# Mutating a nanobody against a HicB-like antitoxin

The target was the HicB-like antitoxin of toxin-antitoxin system domain-containing protein.

Target sequence: MKYLIIIEKAVKNYSTYSPDLPGCVATGKTRETAEKNMKKAIEMHIRGLRRDHQPLPEPRSGAEYVRVG

Starting nanobody sequence: QVQLVESGGGLVQAGGSLRLSCAASGFTGDFELVAWFRRAPGKEREFVAAILLSRGKTFYTDSVKGRFTISRDHAKNTVSLQMNSLRPEDTAVYYCAAQEDDDGIANVFGAEYWGQGTRVTVSA

This is the structural model for those sequences.
């Protein structure tokens, strides 16, 4: 199962979230570290949903770059 | 000892509004994530909304998007949930939960501190 993640460069680190998993967030000093931490965060999120007997959100989001100007 | 205290619950007619607040006591560190969960009578606990305090980024479950707004009051050091256009299905006990920074991971299911809840009843 795959979820889309969005990686954003901040002033001092990288942060990441998933549009399909509200409240699941990770950061890291490098893009690689942020992505590694996000995998752990998603695994925790899935376990939490199962523990609470909630359905797993369907992965519905996509991302595109669009050329302008 | 750390306690989260919710306030602002009550009885309201459908279409009405309520504002919940969450305050922490006995805590000397910083929270990274504050979230609201709710449990309707006879139902499982579900996530409602969260705010990442370092960045102000907010998250909402689909059923409350556009109706609920989570925010931080820096002056009072509280987190609030503004609930507008309330529906009978929003009836629940609402819980505040919080997580300290965990090595670059913030997840609503990683919350370490929980309040005792405040009851919201929405009548038809």
């Amino acid at each position: 199962m795959k979820y889309l993640i969005i990686i954003e460069k901040a002033v001092k680190n990288y942060s990441t979230y998933s549009p399909d998993l509200p409240g699941c967030v990770a950061t890291g000093k490098t893009r690689e570290t942020a992505e590694k931490n996000m995998k752990k965060a998603i695994e925790m999120h899935i376990r939490g949903l199962r523990r609470d007997h909630q359905p797993l959100p369907e992965p519905r989001s996509g991302a595109e770059y669009v050329r302008v100007g | 000892q750390v306690q989260l205290v919710e306030s602002g619950g009550g009885l309201v007619q459908a279409g009405g509004s309520l504002r919940l607040s969450c305050a922490a006591s006995g805590f000397t560190g910083d929270f990274e994530l504050v979230a609201w969960f709710r449990r309707a009578p006879g139902k499982e606990r579900e996530f409602v909304a969260a705010i990442l305090l370092s960045r102000g980024k907010t998250f909402y479950t689909d059923s409350v998007k556009g109706r609920f707004t989570i925010s931080r009051d820096h002056a009072k050091n509280t987190v609030s949930l503004q609930m507008n256009s309330l529906r009978p299905e929003d009836t629940a006990v609402y819980y505040c939960a919080a997580q300290e920074d965990d090595d670059g991971i913030a997840n609503v299911f990683g919350a370490e501190y929980w309040g005792q809840g405040t009851r919201v009843t929405v009548s038809a």

Every structure and every effect described here was predicted by computer, and nothing was measured in a laboratory.

Mutant 1. The starting nanobody, the first parent, received L52F in CDR2 and G104S and N107H in CDR3. Leu52 had grazed the target's Val25, and Gly104 had shared a backbone hydrogen bond with its Thr27. Asn107 had rested on the target's helix at Met44 and His45, hydrogen-bonding to His45 and the Ala41 backbone. With these mutations installed, the nanobody was predicted to be a far inferior binder, and the parent stayed. The mutant could not be placed reliably on the target, so no contact or single mutation could be blamed.

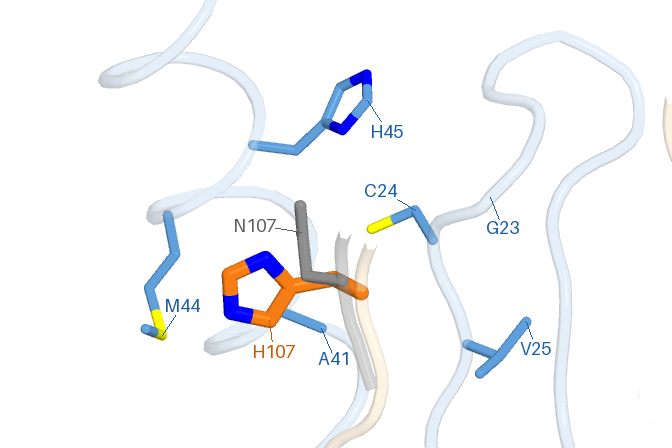
N107H, with the old side chain gray, the new one orange, and target residues including Ala41, Met44 and His45 blue. Dashes in these pictures mark polar contacts in a single prediction; the text goes by what most predictions agree on, which may be fewer bonds.

Mutant 2. K57R in CDR2 was combined with A106L and F109Y in CDR3. Lys57 had leaned on target Tyr17, Ala106 had paired its backbone with target Val25, and Phe109 had covered His45, Gly48 and Leu49 on the target's helix. Once these were introduced, the predicted interaction strengthened, and this mutant became the parent. Arg57 added a salt bridge to target Glu8 and a hydrogen bond to Tyr17, Leu106 added nonpolar contact with Val25, and Tyr109 covered the same helical patch. Better reach at positions 57 and 106 plausibly helped, although no mutation was isolated.

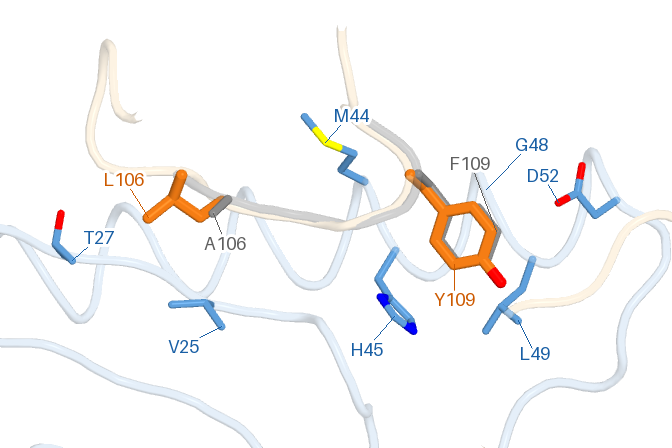
F109Y and A106L, with target residues including Val25, His45, Gly48 and Leu49.

Mutant 3. Y109S replaced the CDR3 ring that lay over target His45, Gly48 and Leu49. When it was introduced, the computed verdict for binding was severe impairment, and Tyr109 was retained. Serine found no lasting contact, and the binder's framework residue Arg45 lost its salt bridge to target Asp52. Glycine leaves an open spot on a helix that a flat ring can fill, and serine was probably too small to do so.

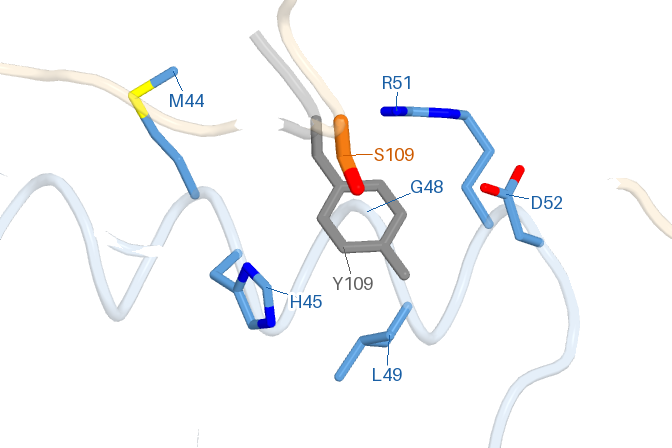
Y109S, with target residues including His45, Gly48, Leu49 and Asp52.

Mutant 4. F59H altered a CDR2 phenylalanine that had touched the target's Tyr17, Pro22, Gly23 and Val25. For predicted binding, the mutation was detrimental, and it was dropped. His59 stayed against Pro22 and Gly23 and hydrogen-bonded to the Gly23 backbone, but lost Tyr17 and Val25. The new bond apparently did not repay the cost of putting a polar ring on a largely nonpolar surface.

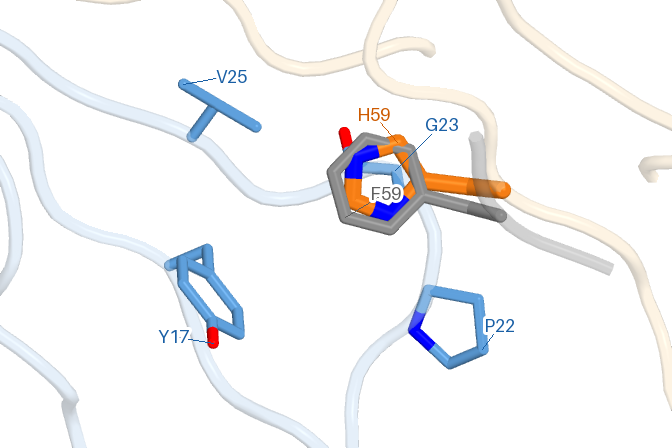
F59H, with target Tyr17, Pro22, Gly23 and Val25.

Mutant 5. I105Y, N107I and Y109D changed the CDR3 side chains facing the target's helix. Ile105 had touched its Asn37, Lys40 and Ala41, Asn107 had hydrogen-bonded to its Ala41 and His45, and Tyr109 had covered the patch around Gly48. With all three installed, the nanobody proved a much poorer binder in the prediction, leaving the parent in place. The pose shifted: Tyr105 reached target Ala26 and Met44, Ile107 lacked the old hydrogen bonds, and Asp109 had no stable partner. Losing the ring at 109 may have been enough, judging by Y109S.

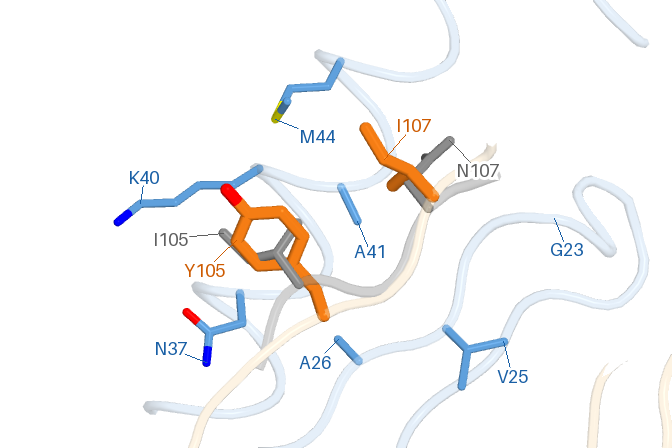
N107I and I105Y, with target residues including Ala26, Asn37, Ala41 and Met44.

Mutant 6. F59Y added a hydroxyl to the CDR2 ring seated against target Tyr17, Pro22, Gly23 and Val25. Once it was introduced, the modelled interaction weakened, so Phe59 stayed. Tyr59 held all those contacts except Tyr17. As with histidine, a polar group seemed unwelcome here.

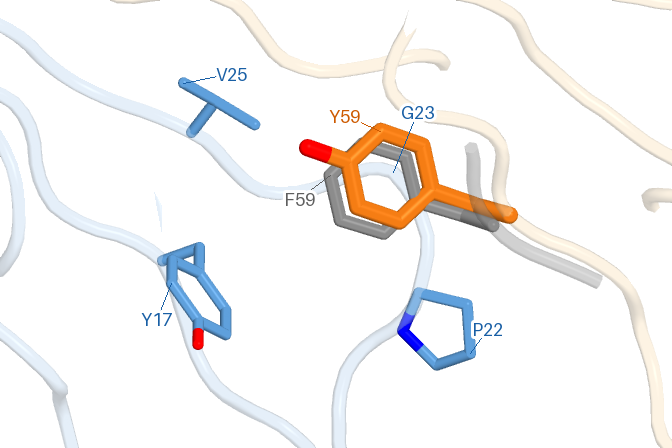
F59Y, with target Tyr17, Pro22, Gly23 and Val25.

Mutant 7. R55S and R57N in CDR2 accompanied G104P in CDR3. Both arginines had formed salt bridges with target Glu8, with Arg55 also touching the target's Ser15 and Arg57 its Tyr17. Gly104 had bonded to the backbone of target Thr27. The predicted verdict for binding was heavy impairment, and the set was discarded. Ser55 and Asn57 no longer engaged the target, whereas Pro104 preserved the backbone bond and reached target Asn37. The lost charge pairs were therefore the likeliest cause, though the proline could not be cleared.

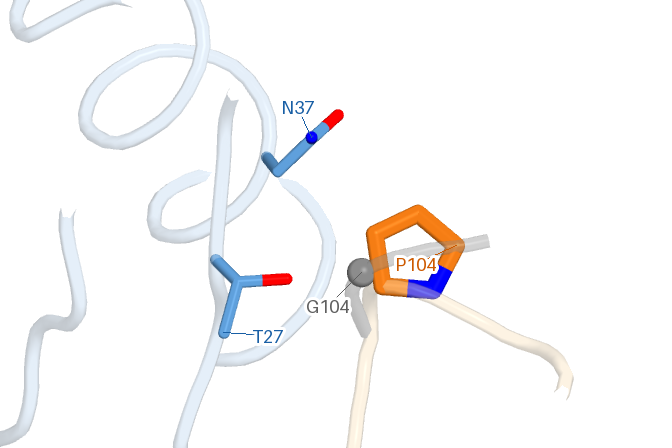
G104P, with target Thr27 and Asn37.

Mutant 8. Q99V changed a CDR3 glutamine that had no persistent contact with the target. For binding, the mutation was predicted to be beneficial, and this mutant became the parent. Val99 made no such contact either, so the contacts did not explain the gain. A beta-branched residue at the base of CDR3 might have steadied the loop, but that was conjecture.

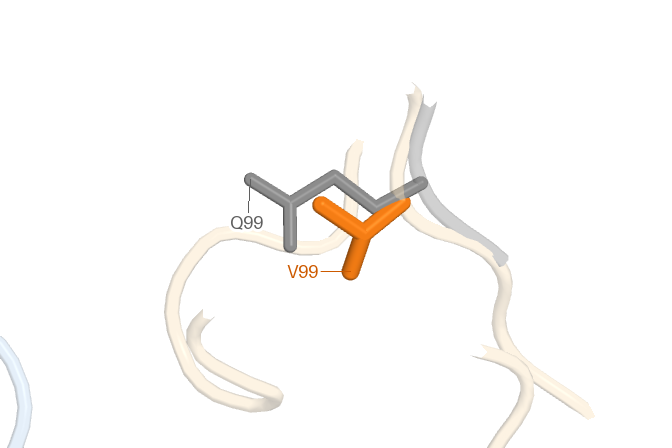
Q99V, with no target residue near enough to be drawn.

Mutant 9. R55Y in CDR2 joined D103S and V108N in CDR3. Arg55 had paired with target Glu8, Asp103 had brushed target Asn37, and Val108 had nestled against target Gly23, sharing a backbone hydrogen bond. With these installed, the nanobody was modelled as a far inferior binder, and none was kept. Tyr55 hydrogen-bonded to the target backbone at Lys9 and Ala10, and Ser103 to Asn37, while Asn108 left Gly23 for target His45. The added bonds seemingly could not offset losing the salt bridge and the hold on Gly23.

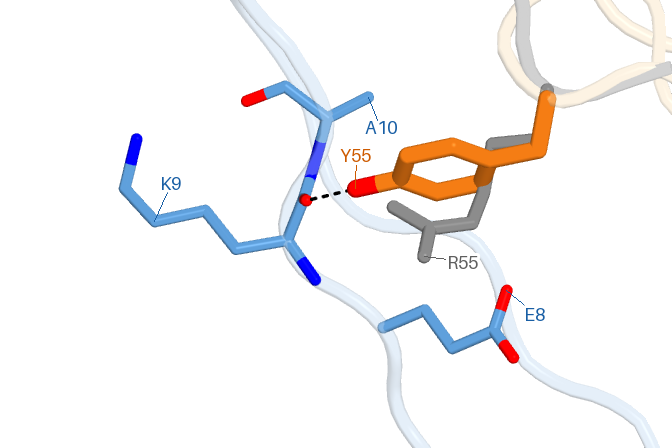
R55Y, with target Glu8, Lys9 and Ala10 and the old binder overlaid on the new pose.

Mutant 10. V108T swapped a methyl for a hydroxyl on the CDR3 valine that held target Gly23. Once it was introduced, the predicted interaction weakened sharply, and the parent stood. Thr108 lost the backbone bond and only skimmed target Gly23 and His45. Elsewhere, binder Glu44 let go of target His53, and binder Leu33 met the target strand from Val25 to Thr27. Since threonine and valine are nearly the same shape, the position appeared to need a nonpolar side chain, consistent with Asn108 also leaving Gly23.

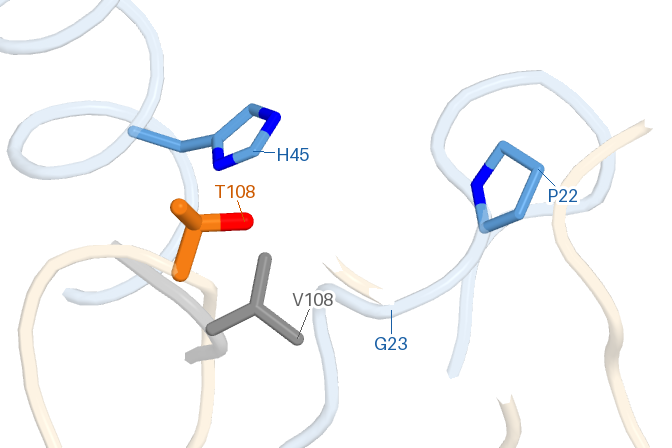
V108T, with target Pro22, Gly23 and His45.

Mutant 11. E100R reversed the charge of a CDR3 residue that had no regular partner on the target. When it was introduced, the computed verdict for binding was essentially no change, and Glu100 remained. Arg100 found no partner either, which probably explained why its charge mattered so little.

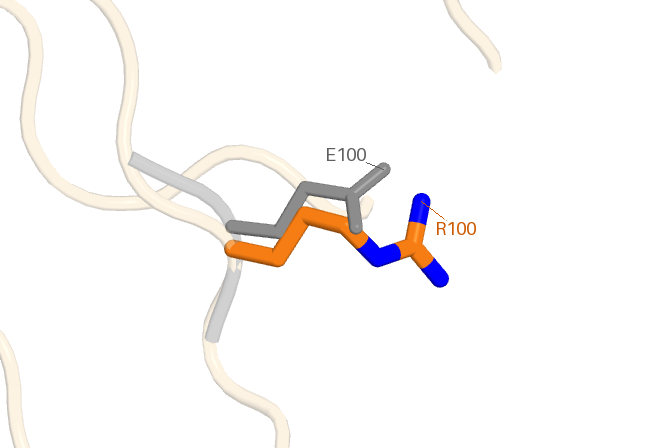
E100R, with no target residue near enough to be drawn.

Mutant 12. N107T shortened the CDR3 residue that touched target Cys24, Met44 and His45 and hydrogen-bonded to His45 and the Ala41 backbone. For predicted binding, it was beneficial, and the mutant became the parent. Thr107 gave up the Ala41 bond but preserved the rest. With no new contact to account for the gain, one possibility was that compact threonine fitted more easily between the target's strand and helix while still satisfying His45.

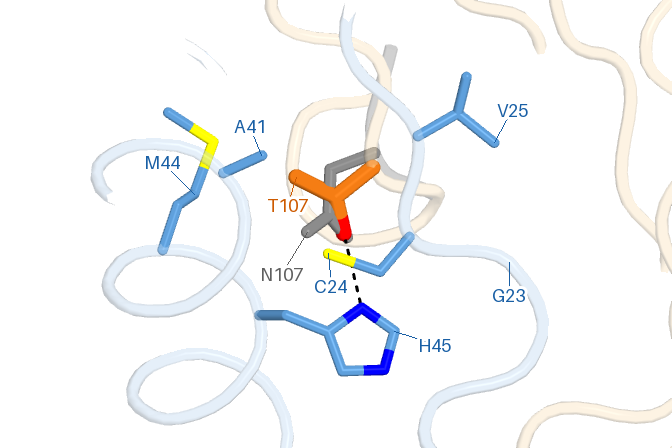
N107T, with target residues including Cys24, Ala41, Met44 and His45.

Mutant 13. L106W enlarged the CDR3 leucine that met target Val25 through both backbone and side chain. With tryptophan installed, the nanobody was predicted to be an inferior binder, so Leu106 stayed. Trp106 kept Val25 and reached target Thr27, but target Tyr17 lost its hydrogen bond from binder Arg57 and its contact with binder Phe59. The bulky ring may have unsettled the neighbouring CDR2 contacts.

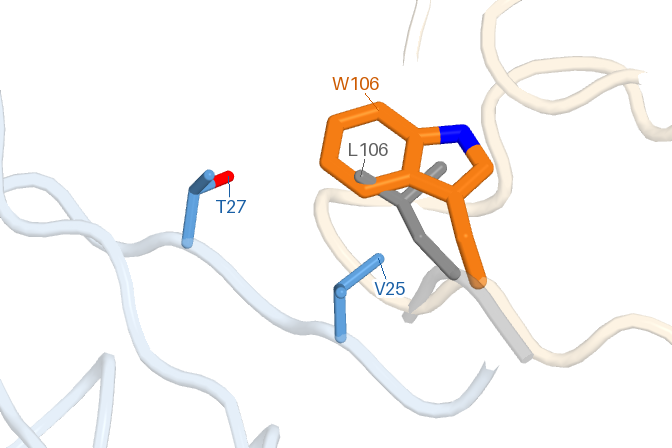
L106W, with target Val25 and Thr27.

Mutant 14. L52F in CDR2 came with Y109A and G110V in CDR3. Leu52 had rested on target Val25, Tyr109 had covered target His45, Gly48 and Leu49, and Gly110 had just reached target Met44. Once these were introduced, the modelled interaction weakened greatly, and the parent was retained. In a shifted pose, Phe52 spread over target Ser15, Val25 and Thr27, and Val110 met Met44. However, Ala109 lost the helix, and binder Arg45 lost its salt bridge to target Asp52. Both losses echoed Y109S, making the missing ring the main suspect.

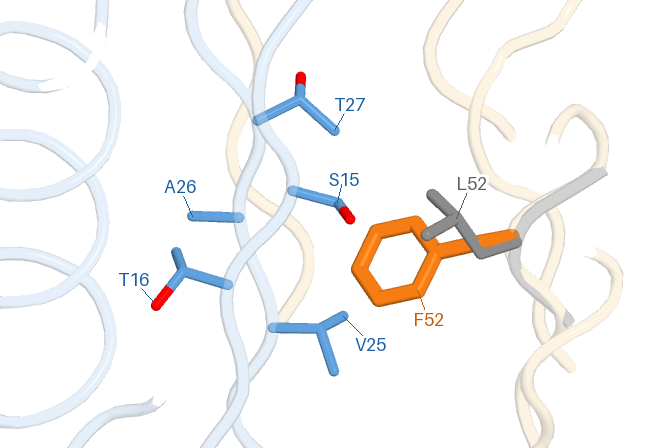
L52F, with target residues including Ser15, Val25 and Thr27 and the old binder overlaid on the new pose.

Mutant 15. R57K, T107N and Y109F restored three starting residues. Arg57 had engaged target Glu8 and Tyr17, Thr107 had touched target Cys24, Met44 and His45, and Tyr109 had lain over target Gly48 and its neighbours. The predicted verdict for binding was major impairment, and the reversions were dropped. Lys57 kept Tyr17 but lost the salt bridge, Asn107 regained the bond to target Ala41 but lost Cys24, and Phe109 matched the tyrosine's contacts. This supported the parent's three residues as a group, without showing whether the tyrosine hydroxyl mattered.

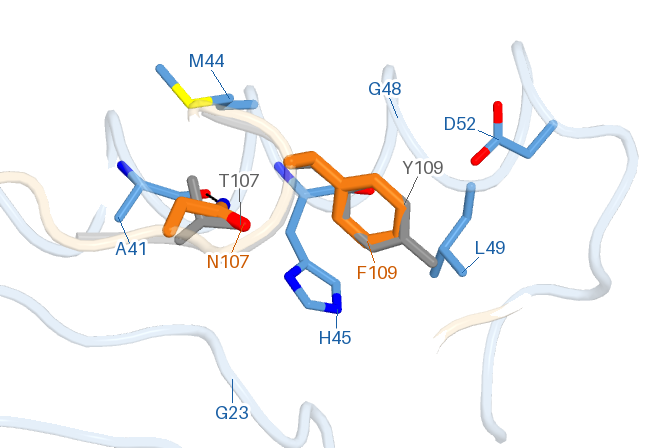
T107N and Y109F, with target residues including Ala41, His45, Gly48 and Leu49.

Mutant 16. F59M put a flexible chain in place of the CDR2 ring touching target Tyr17, Pro22, Gly23 and Val25. For computed binding, it was about neutral, and the parent kept Phe59. Met59 held Pro22, Gly23 and Val25 but lost Tyr17. Histidine and tyrosine had lost Tyr17 too, so their polarity explained their poorer results better than that missing contact did.

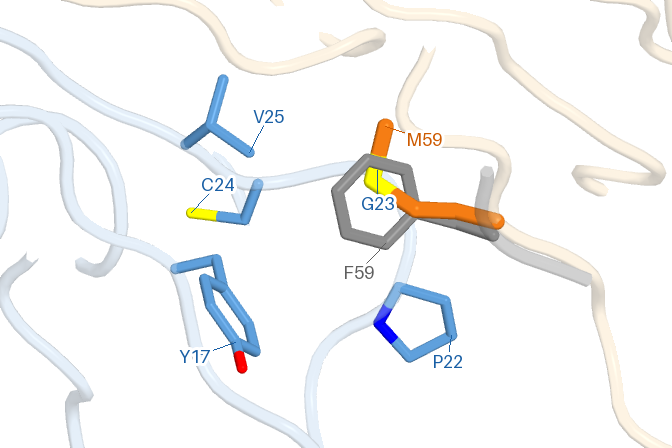
F59M, with target Tyr17, Pro22, Gly23, Cys24 and Val25.

Mutant 17. I105L, L106F and G110T all fell in CDR3. Ile105 had lain against target Asn37, Lys40, Ala41 and Met44, Leu106 had held target Val25, and Gly110 had grazed Met44. With these installed, the nanobody was expected to be a poorer binder, and the parent stayed. Leu105 lost Ala41, Phe106 kept Val25, and Thr110 settled on Met44, while binder Thr107 lost target Cys24. An aromatic ring at 106 may again have been too bulky, but the other mutations could have contributed.

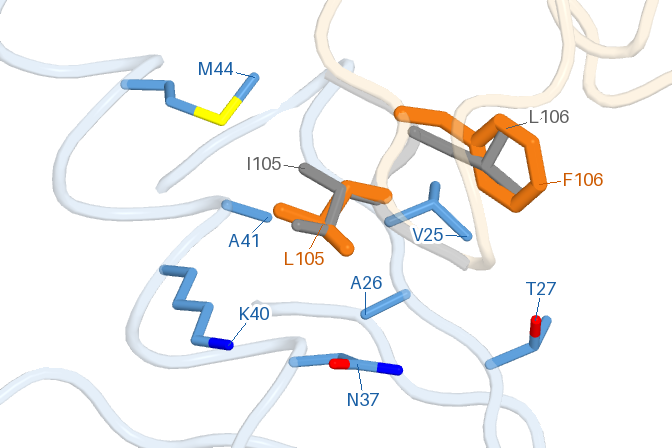
I105L and L106F, with target residues including Val25, Asn37, Ala41 and Met44.

Mutant 18. L106I moved the branch point of the CDR3 side chain resting on target Val25. Once it was introduced, the predicted interaction persisted almost unaltered, and Leu106 was kept. Ile106 retained both the backbone bond and the packing, although binder Thr107 no longer sat as snugly against target His45. Either medium-sized aliphatic residue appeared to suit the site.

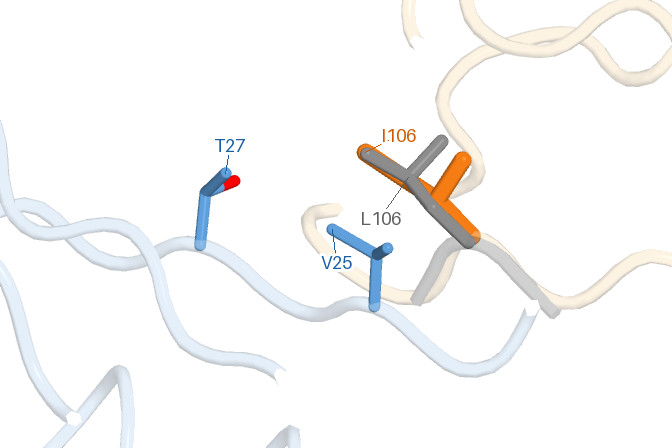
L106I, with target Val25 and Thr27.

The best design was mutant 12, which carried K57R, Q99V, A106L, N107T and F109Y. It was predicted to bind far better than the starting nanobody, and its interface was modelled with confidence.

Final sequence: QVQLVESGGGLVQAGGSLRLSCAASGFTGDFELVAWFRRAPGKEREFVAAILLSRGRTFYTDSVKGRFTISRDHAKNTVSLQMNSLRPEDTAVYYCAAVEDDDGILTVYGAEYWGQGTRVTVSA

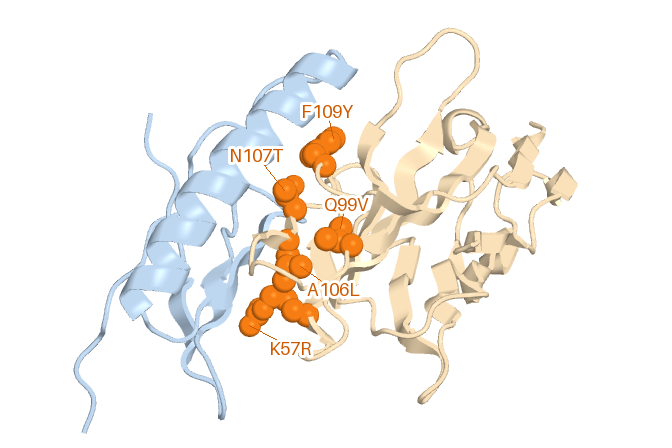
The whole final complex, with the target pale blue, the binder pale orange, and side chains that differ from the start as orange spheres.

The predictions favored a binder whose CDR3 backbone, at positions 104, 106 and 108, paired with target Thr27, Val25 and Gly23. Along that stretch, they preferred leucine or isoleucine at 106 and nonpolar valine at 108. Facing the target's helix, the best design had isoleucine at 105, threonine at 107 bonding to target His45, and an aromatic ring at 109 over target Gly48. Valine was favored at 99, for reasons the contacts did not reveal.

In CDR2, the predictions favored arginines at 55 and 57 beside target Glu8, though these were only varied in combinations, and phenylalanine or methionine at 59. Framework Arg45 supplied a further salt bridge to target Asp52. The changes they argued against were removing the ring at 109, adding polarity at 59 or 108, placing a bulky aromatic residue at 106, and giving up the charge pairs with target Glu8.